A lone tryptophan sits on a loop at an otherwise helical site on bacterial L-rhamnose mutarotase, where a patch of nonpolar side chains lies among charged ones, mostly acidic. This site is the target of a 74-residue helical minibinder.

The target sequence is: MSLSDATRPQYGSTNPSPAEQAEKGVQRYSAAVELLPEKEELYRELHASVWPDVVAALKRANIQNYSIHVLELGGKKYLFQYFEYVGDDPKRDFASIGQDPTTRDEWWPITDACQSRIEGTPEGEQWLPGEMVMHLP

The starting binder is: QEPILTREERAKVLEALVLARMALRKARKAGGAGRRSYLEEARRHRREAAAILAEARRRHGRSRRFRALVRRLQ

Folding the sequences together gives this model.
């Protein structure tokens, strides 16, 4: 059995394809990153009251139901994020988030410094993307 | 135009200021030796922020841009 066959997505009634998600107008994203233990208190403080300009940038990008959870696995802590995209041009909208100077120049530098990239994270990405395998409305 | 603080410097200043505010909040809730410890922690964080800003001041002077940045970070 090849590894490509073992990792192919299986779509069905409770796992819509990306095309089906786009047709319904909601695309769902998840990702993970390691949380540095010495930065956890800072991270929690920042996310207890996310700065208004950052919230606005995310909303302008058509992002909703954005959550981040902390889990401990194997003695390390990880952040797991989930959000939904409800726009019609994710490439343009996601790029727009970093056009906000507060987000680009202040928020991301601080929050990225709280994190350590997981092995296998694509070049240019901070978070390791997850693959949805099940969704029930 | 060249930024007053690099991205790394800006992140470190902002982090130090957040940590100082957190320590001050803890000091208000604590008493006795705990309060003094949190106040000292807050002072350390503000000193770190000040050191970074002092370095930036040496590079860029006390320009209008520098003063505006300092006000914004408060």
């Amino acid at each position: 059995m090849s590894l490509s066959d073992a990792t192919r997505p299986q779509y069905g009634s409770t796992n819509p394809s990306p095309a089906e998600q786009a047709e319904k107008g909601v695309q769902r994203y998840s990702a993970a990153v390691e949380l540095l233990p010495e930065k956890e208190e800072l991270y929690r403080e920042l996310h207890a009251s996310v700065w208004p300009d950052v919230v606005a940038a995310l909303k302008r990008a058509n992002i909703q139901n954005y959550s981040i959870h902390v889990l401990e696995l194997g003695g390390k802590k990880y952040l797991f994020q989930y959000f939904e995209y409800v726009g019609d041009d994710p490439k343009r909208d996601f790029a727009s988030i970093g056009q906000d100077p507060t987000t680009r120049d202040e928020w991301w530098p601080i929050t990225d410094a709280c994190q350590s990239r997981i092995e296998g994270t694509p070049e240019g990405e901070q978070w390791l993307p997850g693959e949805m395998v099940m969704h029930l409305p | 135009q060249e930024p007053i603080l690099t991205r790394e410097e800006r992140a470190k200043v902002l982090e130090a200021l957040v940590l100082a505010r957190m320590a001050l909040r803890k000091a208000r809730k604590a008493g006795g030796a705990g309060r003094r410890s949190y106040l000292e922690e807050a002072r350390r964080h503000r000193r770190e922020a000040a050191a970074i800003l002092a370095e930036a001041r040496r590079r860029h002077g006390r320009s209008r841009r520098f003063r505006a940045l300092v006000r914004r970070l408060q």

Nothing here comes from experiment: all structures and effects on binding are computational predictions. Each step mutates the parent sequence, meaning the best design so far, and is compared with it.

## Step 1: Arg10

What happens on mutating arginine 10 to asparagine in the binder's first helix?

Predicted binding is weaker, so Arg10 stays. Arginine rests against target Glu106 and forms a salt bridge with it, whereas the shorter, neutral asparagine hydrogen-bonds to the backbone of target Asp105, apparently a poor exchange. Elsewhere, binder Leu14 gains contact with the target's loop tryptophan, Trp51, and binder Met22 loses contact with target Leu42.

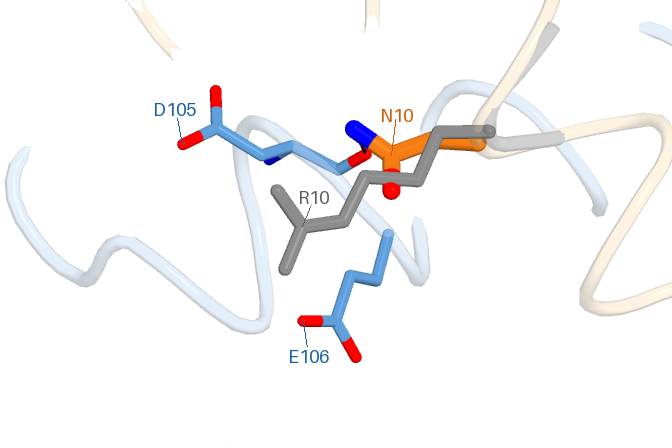
Arginine 10 (old side chain, gray) to asparagine (new, orange), with target Asp105 and Glu106 in blue. In every panel, a dashed line is a polar contact in that particular model; some don't hold up in repeat predictions, and the text doesn't count them.

## Step 2: Lys26

How does lysine 26 to histidine, farther along that helix, fare?

It underperforms in silico and is dropped. Lysine forms a salt bridge with target Glu41, which a shorter, mostly uncharged histidine would probably struggle to replace. The variant cannot be placed reliably on the target, so its contacts are unknown.

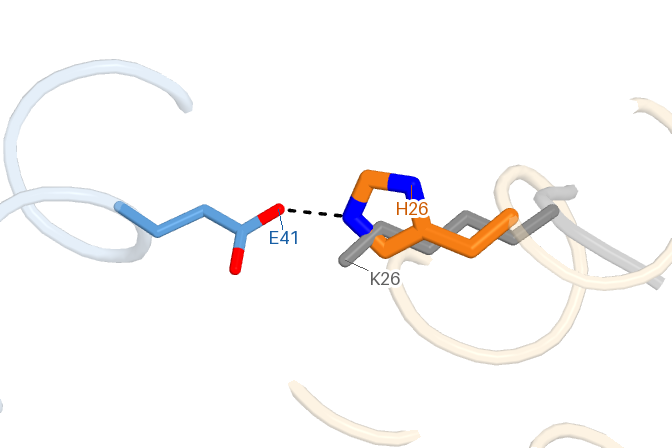
Lysine 26 to histidine, beside target Glu41.

## Step 3: Arg72

What does arginine 72 to tyrosine do in the binder's third helix?

The mutation is predicted to be neutral, and the parent sequence stands. Arginine hydrogen-bonds to target Thr102 and pairs with the charge of Glu106. Tyrosine instead lies against Glu106 and hydrogen-bonds to it, which may be a roughly even trade.

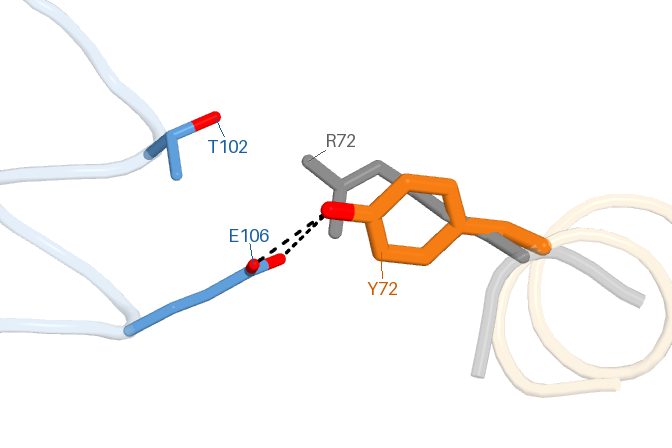
Arginine 72 to tyrosine, with target Thr102 and Glu106.

## Step 4: Arg7

What follows from arginine 7 to aspartate, early in the first helix?

The variant comes out far behind in the prediction and is discarded. Arg7 forms a salt bridge with target Asp105 and, despite their like charges, rests against target Arg104 and hydrogen-bonds to its backbone. Aspartate yields no dependable model of the complex, plausibly because it lacks that reach and would repel Asp105.

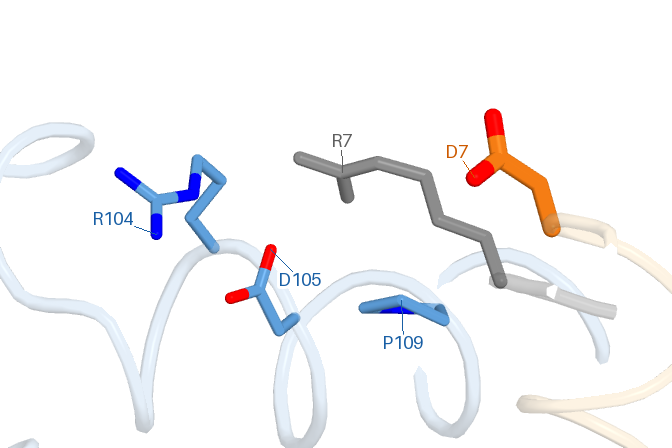
Arginine 7 to aspartate, with target Arg104, Asp105 and Pro109.

## Step 5: Ala11 and Leu19

What is the joint effect of alanine 11 to arginine and leucine 19 to glutamate, both in the first helix?

The pair is predicted to boost binding, and both enter the parent sequence. Alanine touches only target Pro109, while arginine extends across Pro109, Ile110 and Ala113, though it nears the positive charge of target Lys39. Glu19 only grazes target Leu42, against which leucine was seated. The broader packing of Arg11 could explain the gain, but neither mutation is tested alone.

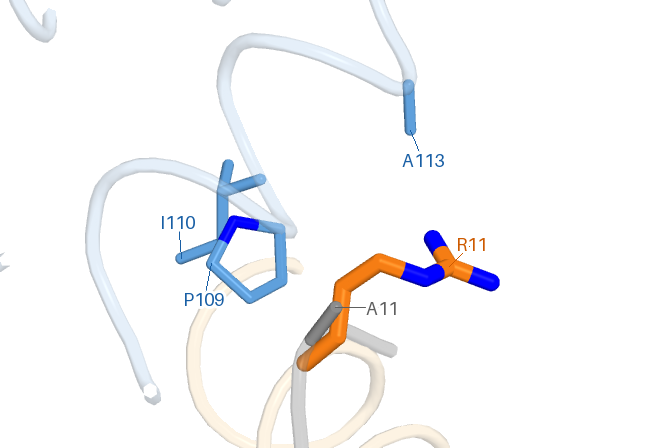
Alanine 11 to arginine, with target Pro109, Ile110 and Ala113.

## Step 6: Glu15

How does the design respond to glutamate 15 to leucine, midway along the first helix?

Predicted binding is much weaker, and Glu15 is retained. Glutamate both leans on target Leu42 and forms a salt bridge with target Lys39. The variant's placement is uncertain, but leucine cannot pair with a charge, and it may leave the repulsion between Lys39 and binder Arg11 unbalanced.

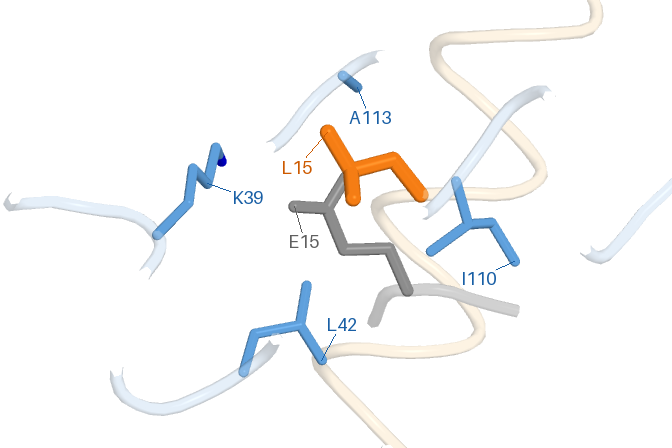
Glutamate 15 to leucine, with target Lys39, Leu42, Ile110 and Ala113.

## Step 7: Arg11 and Met22

What about arginine 11 to isoleucine together with methionine 22 to arginine?

This first-helix pair is predicted to be strongly deleterious, so neither is kept. In the parent sequence, Arg11 covers target Pro109, Ile110 and Ala113, while Met22 lies across target Glu41, Leu42 and Glu45. No trustworthy arrangement emerges for the variant. Isoleucine may lack reach, or a charge may sit poorly by Leu42, but the effects cannot be separated.

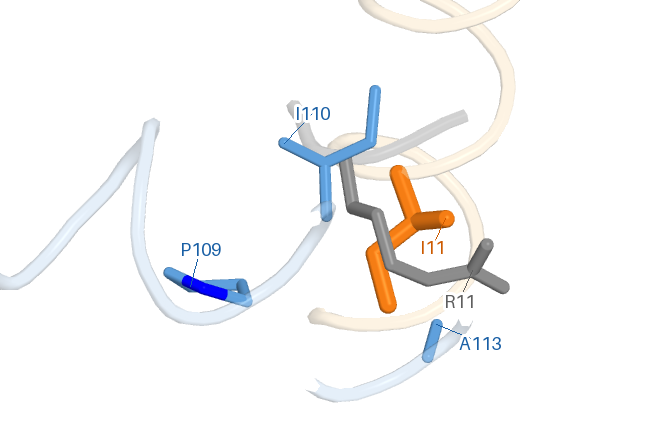
Arginine 11 to isoleucine, with target Pro109, Ile110 and Ala113.

## Step 8: Leu14

Does leucine 14 to phenylalanine, in the first helix, change the prediction?

It is predicted to diminish binding, and leucine remains. Both side chains contact target Glu106 and Ile110, but in the variant binder Arg10 shifts its packing from target Glu106 to Asp105. The larger ring may disturb its neighbor while finding no new partner itself.

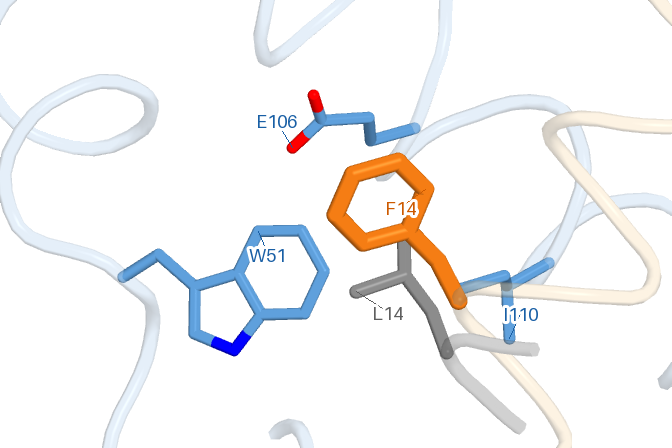
Leucine 14 to phenylalanine, with target Trp51, Glu106 and Ile110.

## Step 9: Val18

One helical turn along, what does valine 18 to phenylalanine do?

It comes out behind in the prediction and is set aside. Valine meets target Leu42 and Leu46, and phenylalanine reaches Glu45 as well. Touching more residues need not mean a better fit: the rigid ring may be too bulky for this spot.

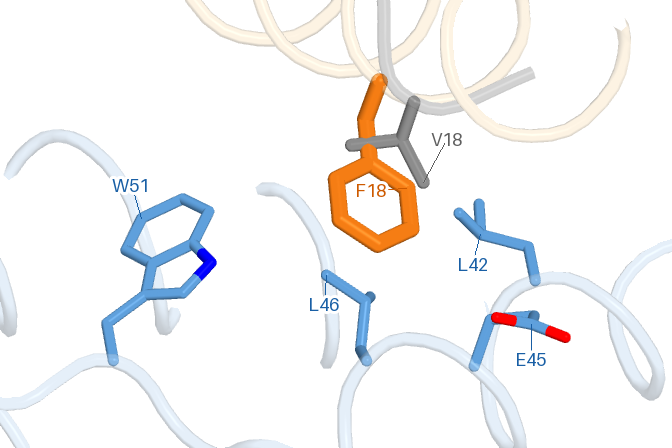
Valine 18 to phenylalanine, with target Leu42, Glu45, Leu46 and Trp51.

## Step 10: Glu19

What comes of mutating glutamate 19 to alanine?

The variant underperforms in silico, leaving the parent sequence unchanged. Glutamate's light touch on target Leu42 gives way to no lasting contact, and binder Arg7 loses its packing against target Pro109. Either loss might contribute, though the contacts offer only a thin explanation.

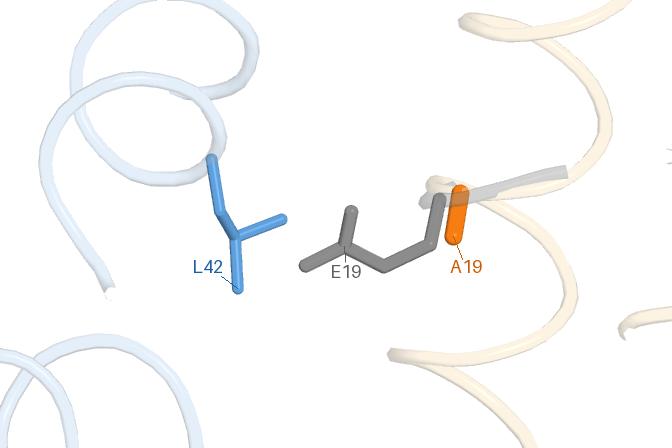
Glutamate 19 to alanine, near target Leu42.

## Step 11: Val18

How does valine 18 to isoleucine fare?

Predicted binding is stronger, and Ile18 joins the parent sequence. Isoleucine keeps valine's branched, nonpolar shape and adds a carbon. It sits against target Leu42 but no longer contacts Leu46, so the contacts alone do not explain the gain. A snugger fit against Leu42 is one possibility.

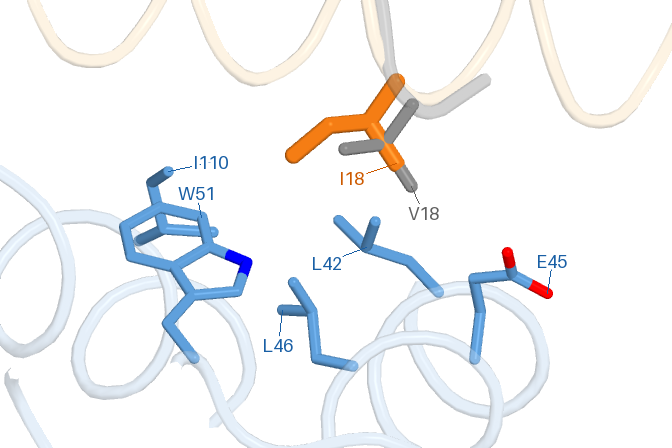
Valine 18 to isoleucine, with target Leu42, Glu45, Leu46, Trp51 and Ile110.

## Step 12: Ile18

What is the effect of isoleucine 18 to aspartate?

It is predicted to diminish binding sharply, so isoleucine stays. The variant has no reliable docked position. Aspartate would replace the nonpolar contact with target Leu42 by a charge that is costly to shield from water, and target Glu45 may repel it too.

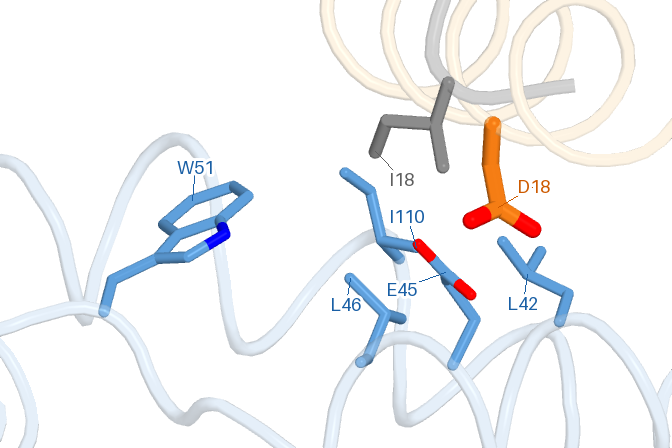
Isoleucine 18 to aspartate, overlaid on the parent's pose, with target Leu42, Glu45, Leu46, Trp51 and Ile110.

## Step 13: Arg25

What happens with arginine 25 to tyrosine, late in the first helix?

The mutation is predicted to be deleterious and is not kept. Arginine forms a salt bridge with target Glu45, while tyrosine finds no consistent partner. This suggests that the position needs a positive charge with some reach.

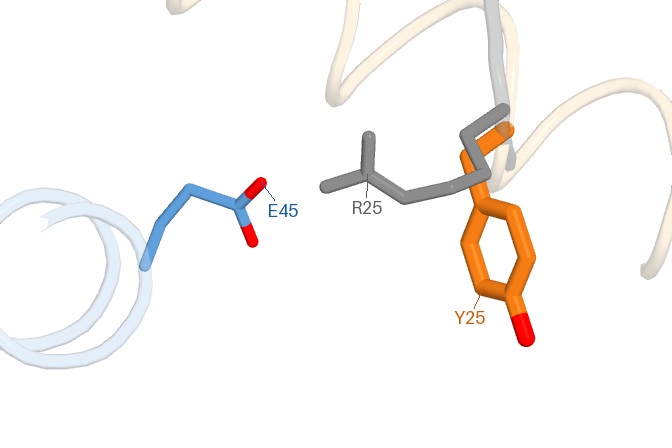
Arginine 25 to tyrosine, near target Glu45.

## Step 14: Glu19

Where does glutamate 19 to tryptophan leave the design?

It comes out ahead in the prediction, and Trp19 is carried forward. Glutamate merely brushes target Leu42, whereas tryptophan lies against both Leu42 and Glu41. The broad ring probably covers more surface, and removing a negative charge near Glu41 may also help.

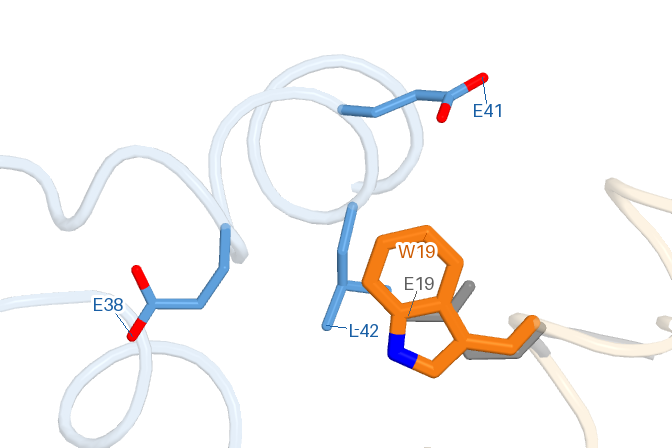
Glutamate 19 to tryptophan, with target Glu38, Glu41 and Leu42.

## Step 15: Ile18

What does isoleucine 18 to threonine do?

Predicted binding is weaker, and the parent sequence keeps Ile18. Both residues touch target Leu42, so the difference presumably lies in the quality of that contact. Threonine is similarly branched but smaller, and it brings a polar hydroxyl to a nonpolar patch.

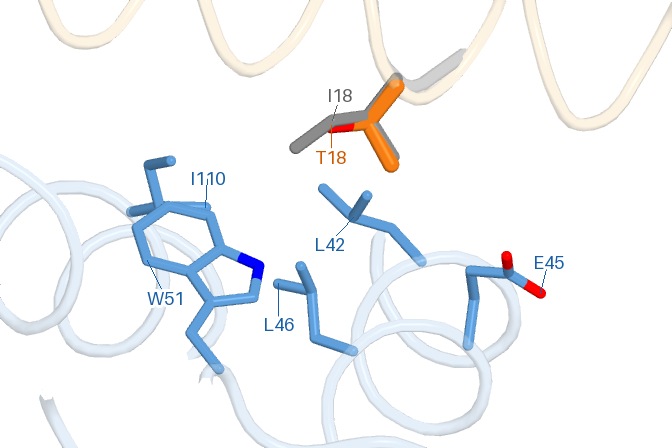
Isoleucine 18 to threonine, with target Leu42, Glu45, Leu46, Trp51 and Ile110.

## Step 16: Lys26 and Leu73

How do lysine 26 to tyrosine and, in the third helix, leucine 73 to lysine fare together?

They underperform by a wide margin in silico, and both are dropped. Tyrosine replaces the salt bridge to target Glu41 with a hydrogen bond and packing. Leu73 skims target Glu106, while Lys73 has no stable contact with the target. The lost charge pair would fit with step 2, but the mutation at 73 may share the blame.

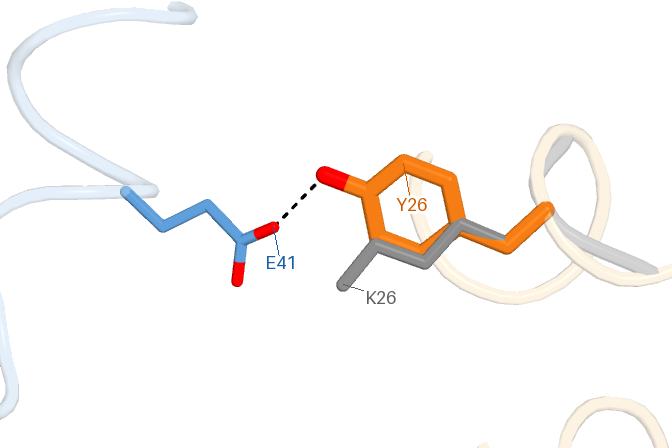
Lysine 26 to tyrosine, beside target Glu41.

## Step 17: Arg10

What follows from arginine 10 to alanine?

The variant falls behind in the prediction, so arginine remains. Alanine gives up both the packing and the salt bridge with target Glu106 and makes no lasting contact in return. Like the asparagine result, this points to a preference for a long, positive side chain.

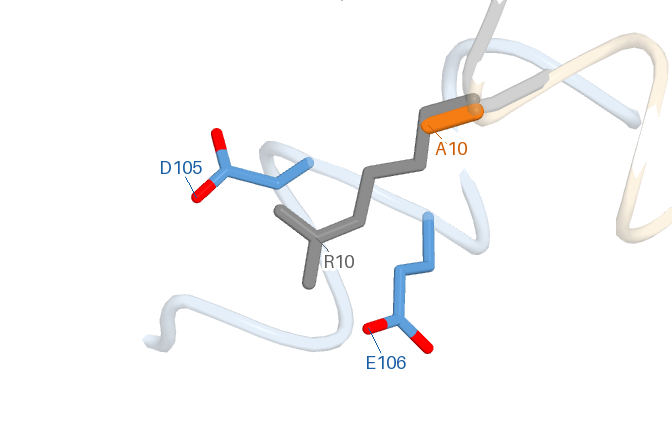
Arginine 10 to alanine, with target Asp105 and Glu106.

## Step 18: Glu40 and Glu55

What do glutamate 40 to glycine and glutamate 55 to aspartate do in the binder's second helix?

Together they are predicted to be neutral, and neither is adopted. Neither position engages the target consistently before or after, which probably explains the lack of effect.

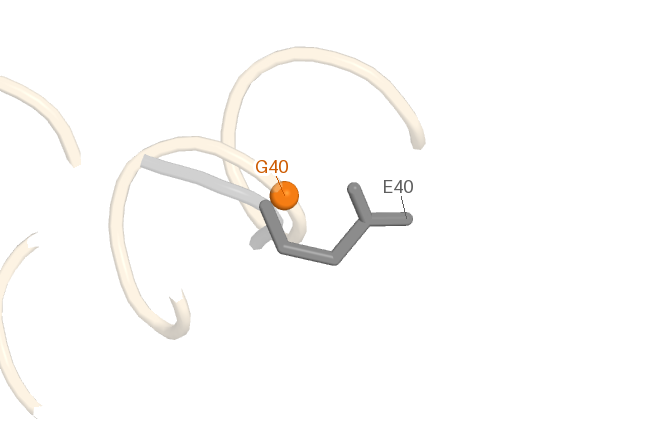
Glutamate 40 to glycine, with no target residue near enough to draw.

## Step 19: Arg7 and Ile18

What results from combining arginine 7 to histidine with isoleucine 18 to methionine?

The pair is predicted to diminish binding and is not retained. Histidine keeps the contact with target Pro109 but loses the salt bridge to Asp105 and the hydrogen bond to the Arg104 backbone. Methionine touches target Leu46 as well as Leu42. The losses at position 7 are a plausible cause, though methionine's own effect is unknown.

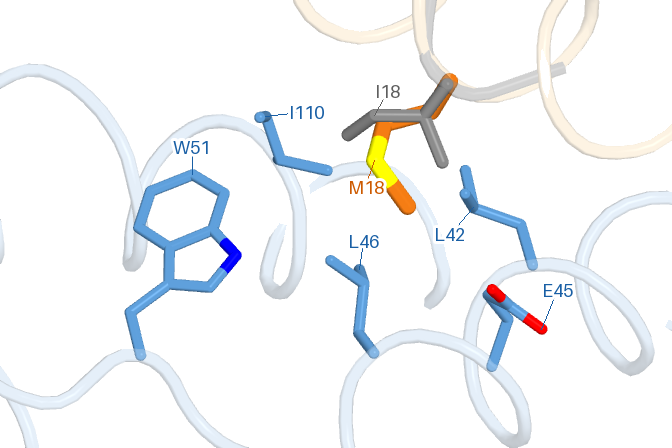
Isoleucine 18 to methionine, with target Leu42, Glu45, Leu46, Trp51 and Ile110.

## The overall best

Which design leads overall?

The parent sequence from step 14 does, far outperforming the start in silico with a confidently modelled interface. Relative to the start, it carries alanine 11 to arginine, valine 18 to isoleucine and leucine 19 to tryptophan.

Its sequence is: QEPILTREERRKVLEALIWARMALRKARKAGGAGRRSYLEEARRHRREAAAILAEARRRHGRSRRFRALVRRLQ

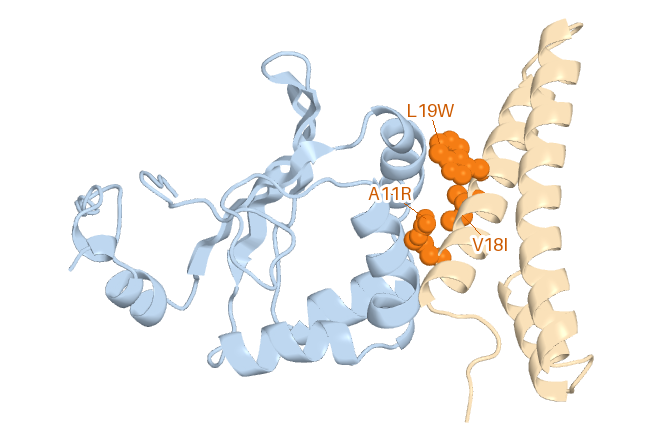
The final complex, with the target in pale blue, the binder in pale orange and side chains that differ from the start as orange spheres.

## What the target wants

What do the predictions favor in a binder for this site?

They favor an interface carried by the first helix, with a largely nonpolar middle and positive charges toward both ends. In the middle, binder Leu14 suits target Ile110, while Ile18, Trp19 and Met22 gather around target Leu42. Position 18 does best with a medium-sized, branched, nonpolar side chain, and position 19 with a large aromatic one.

Toward the ends, long basic side chains match the target's acids: binder Arg7 with Asp105, Arg10 with Glu106, Arg25 with Glu45 and Lys26 with Glu41. Position 15 instead favors a glutamate, opposite target Lys39. Binder Arg11 spans target Pro109, Ile110 and Ala113, although the evidence for it, as for Met22, comes only from paired mutations. Position 72 accepts arginine or tyrosine, and the tested second-helix positions tolerate change.

The predictions argue against phenylalanine at 14 or 18, a polar residue at 18, alanine at 19 and giving up the first helix's salt bridges. Among single mutations, they most strongly disfavor aspartate at 7 or 18 and leucine at 15.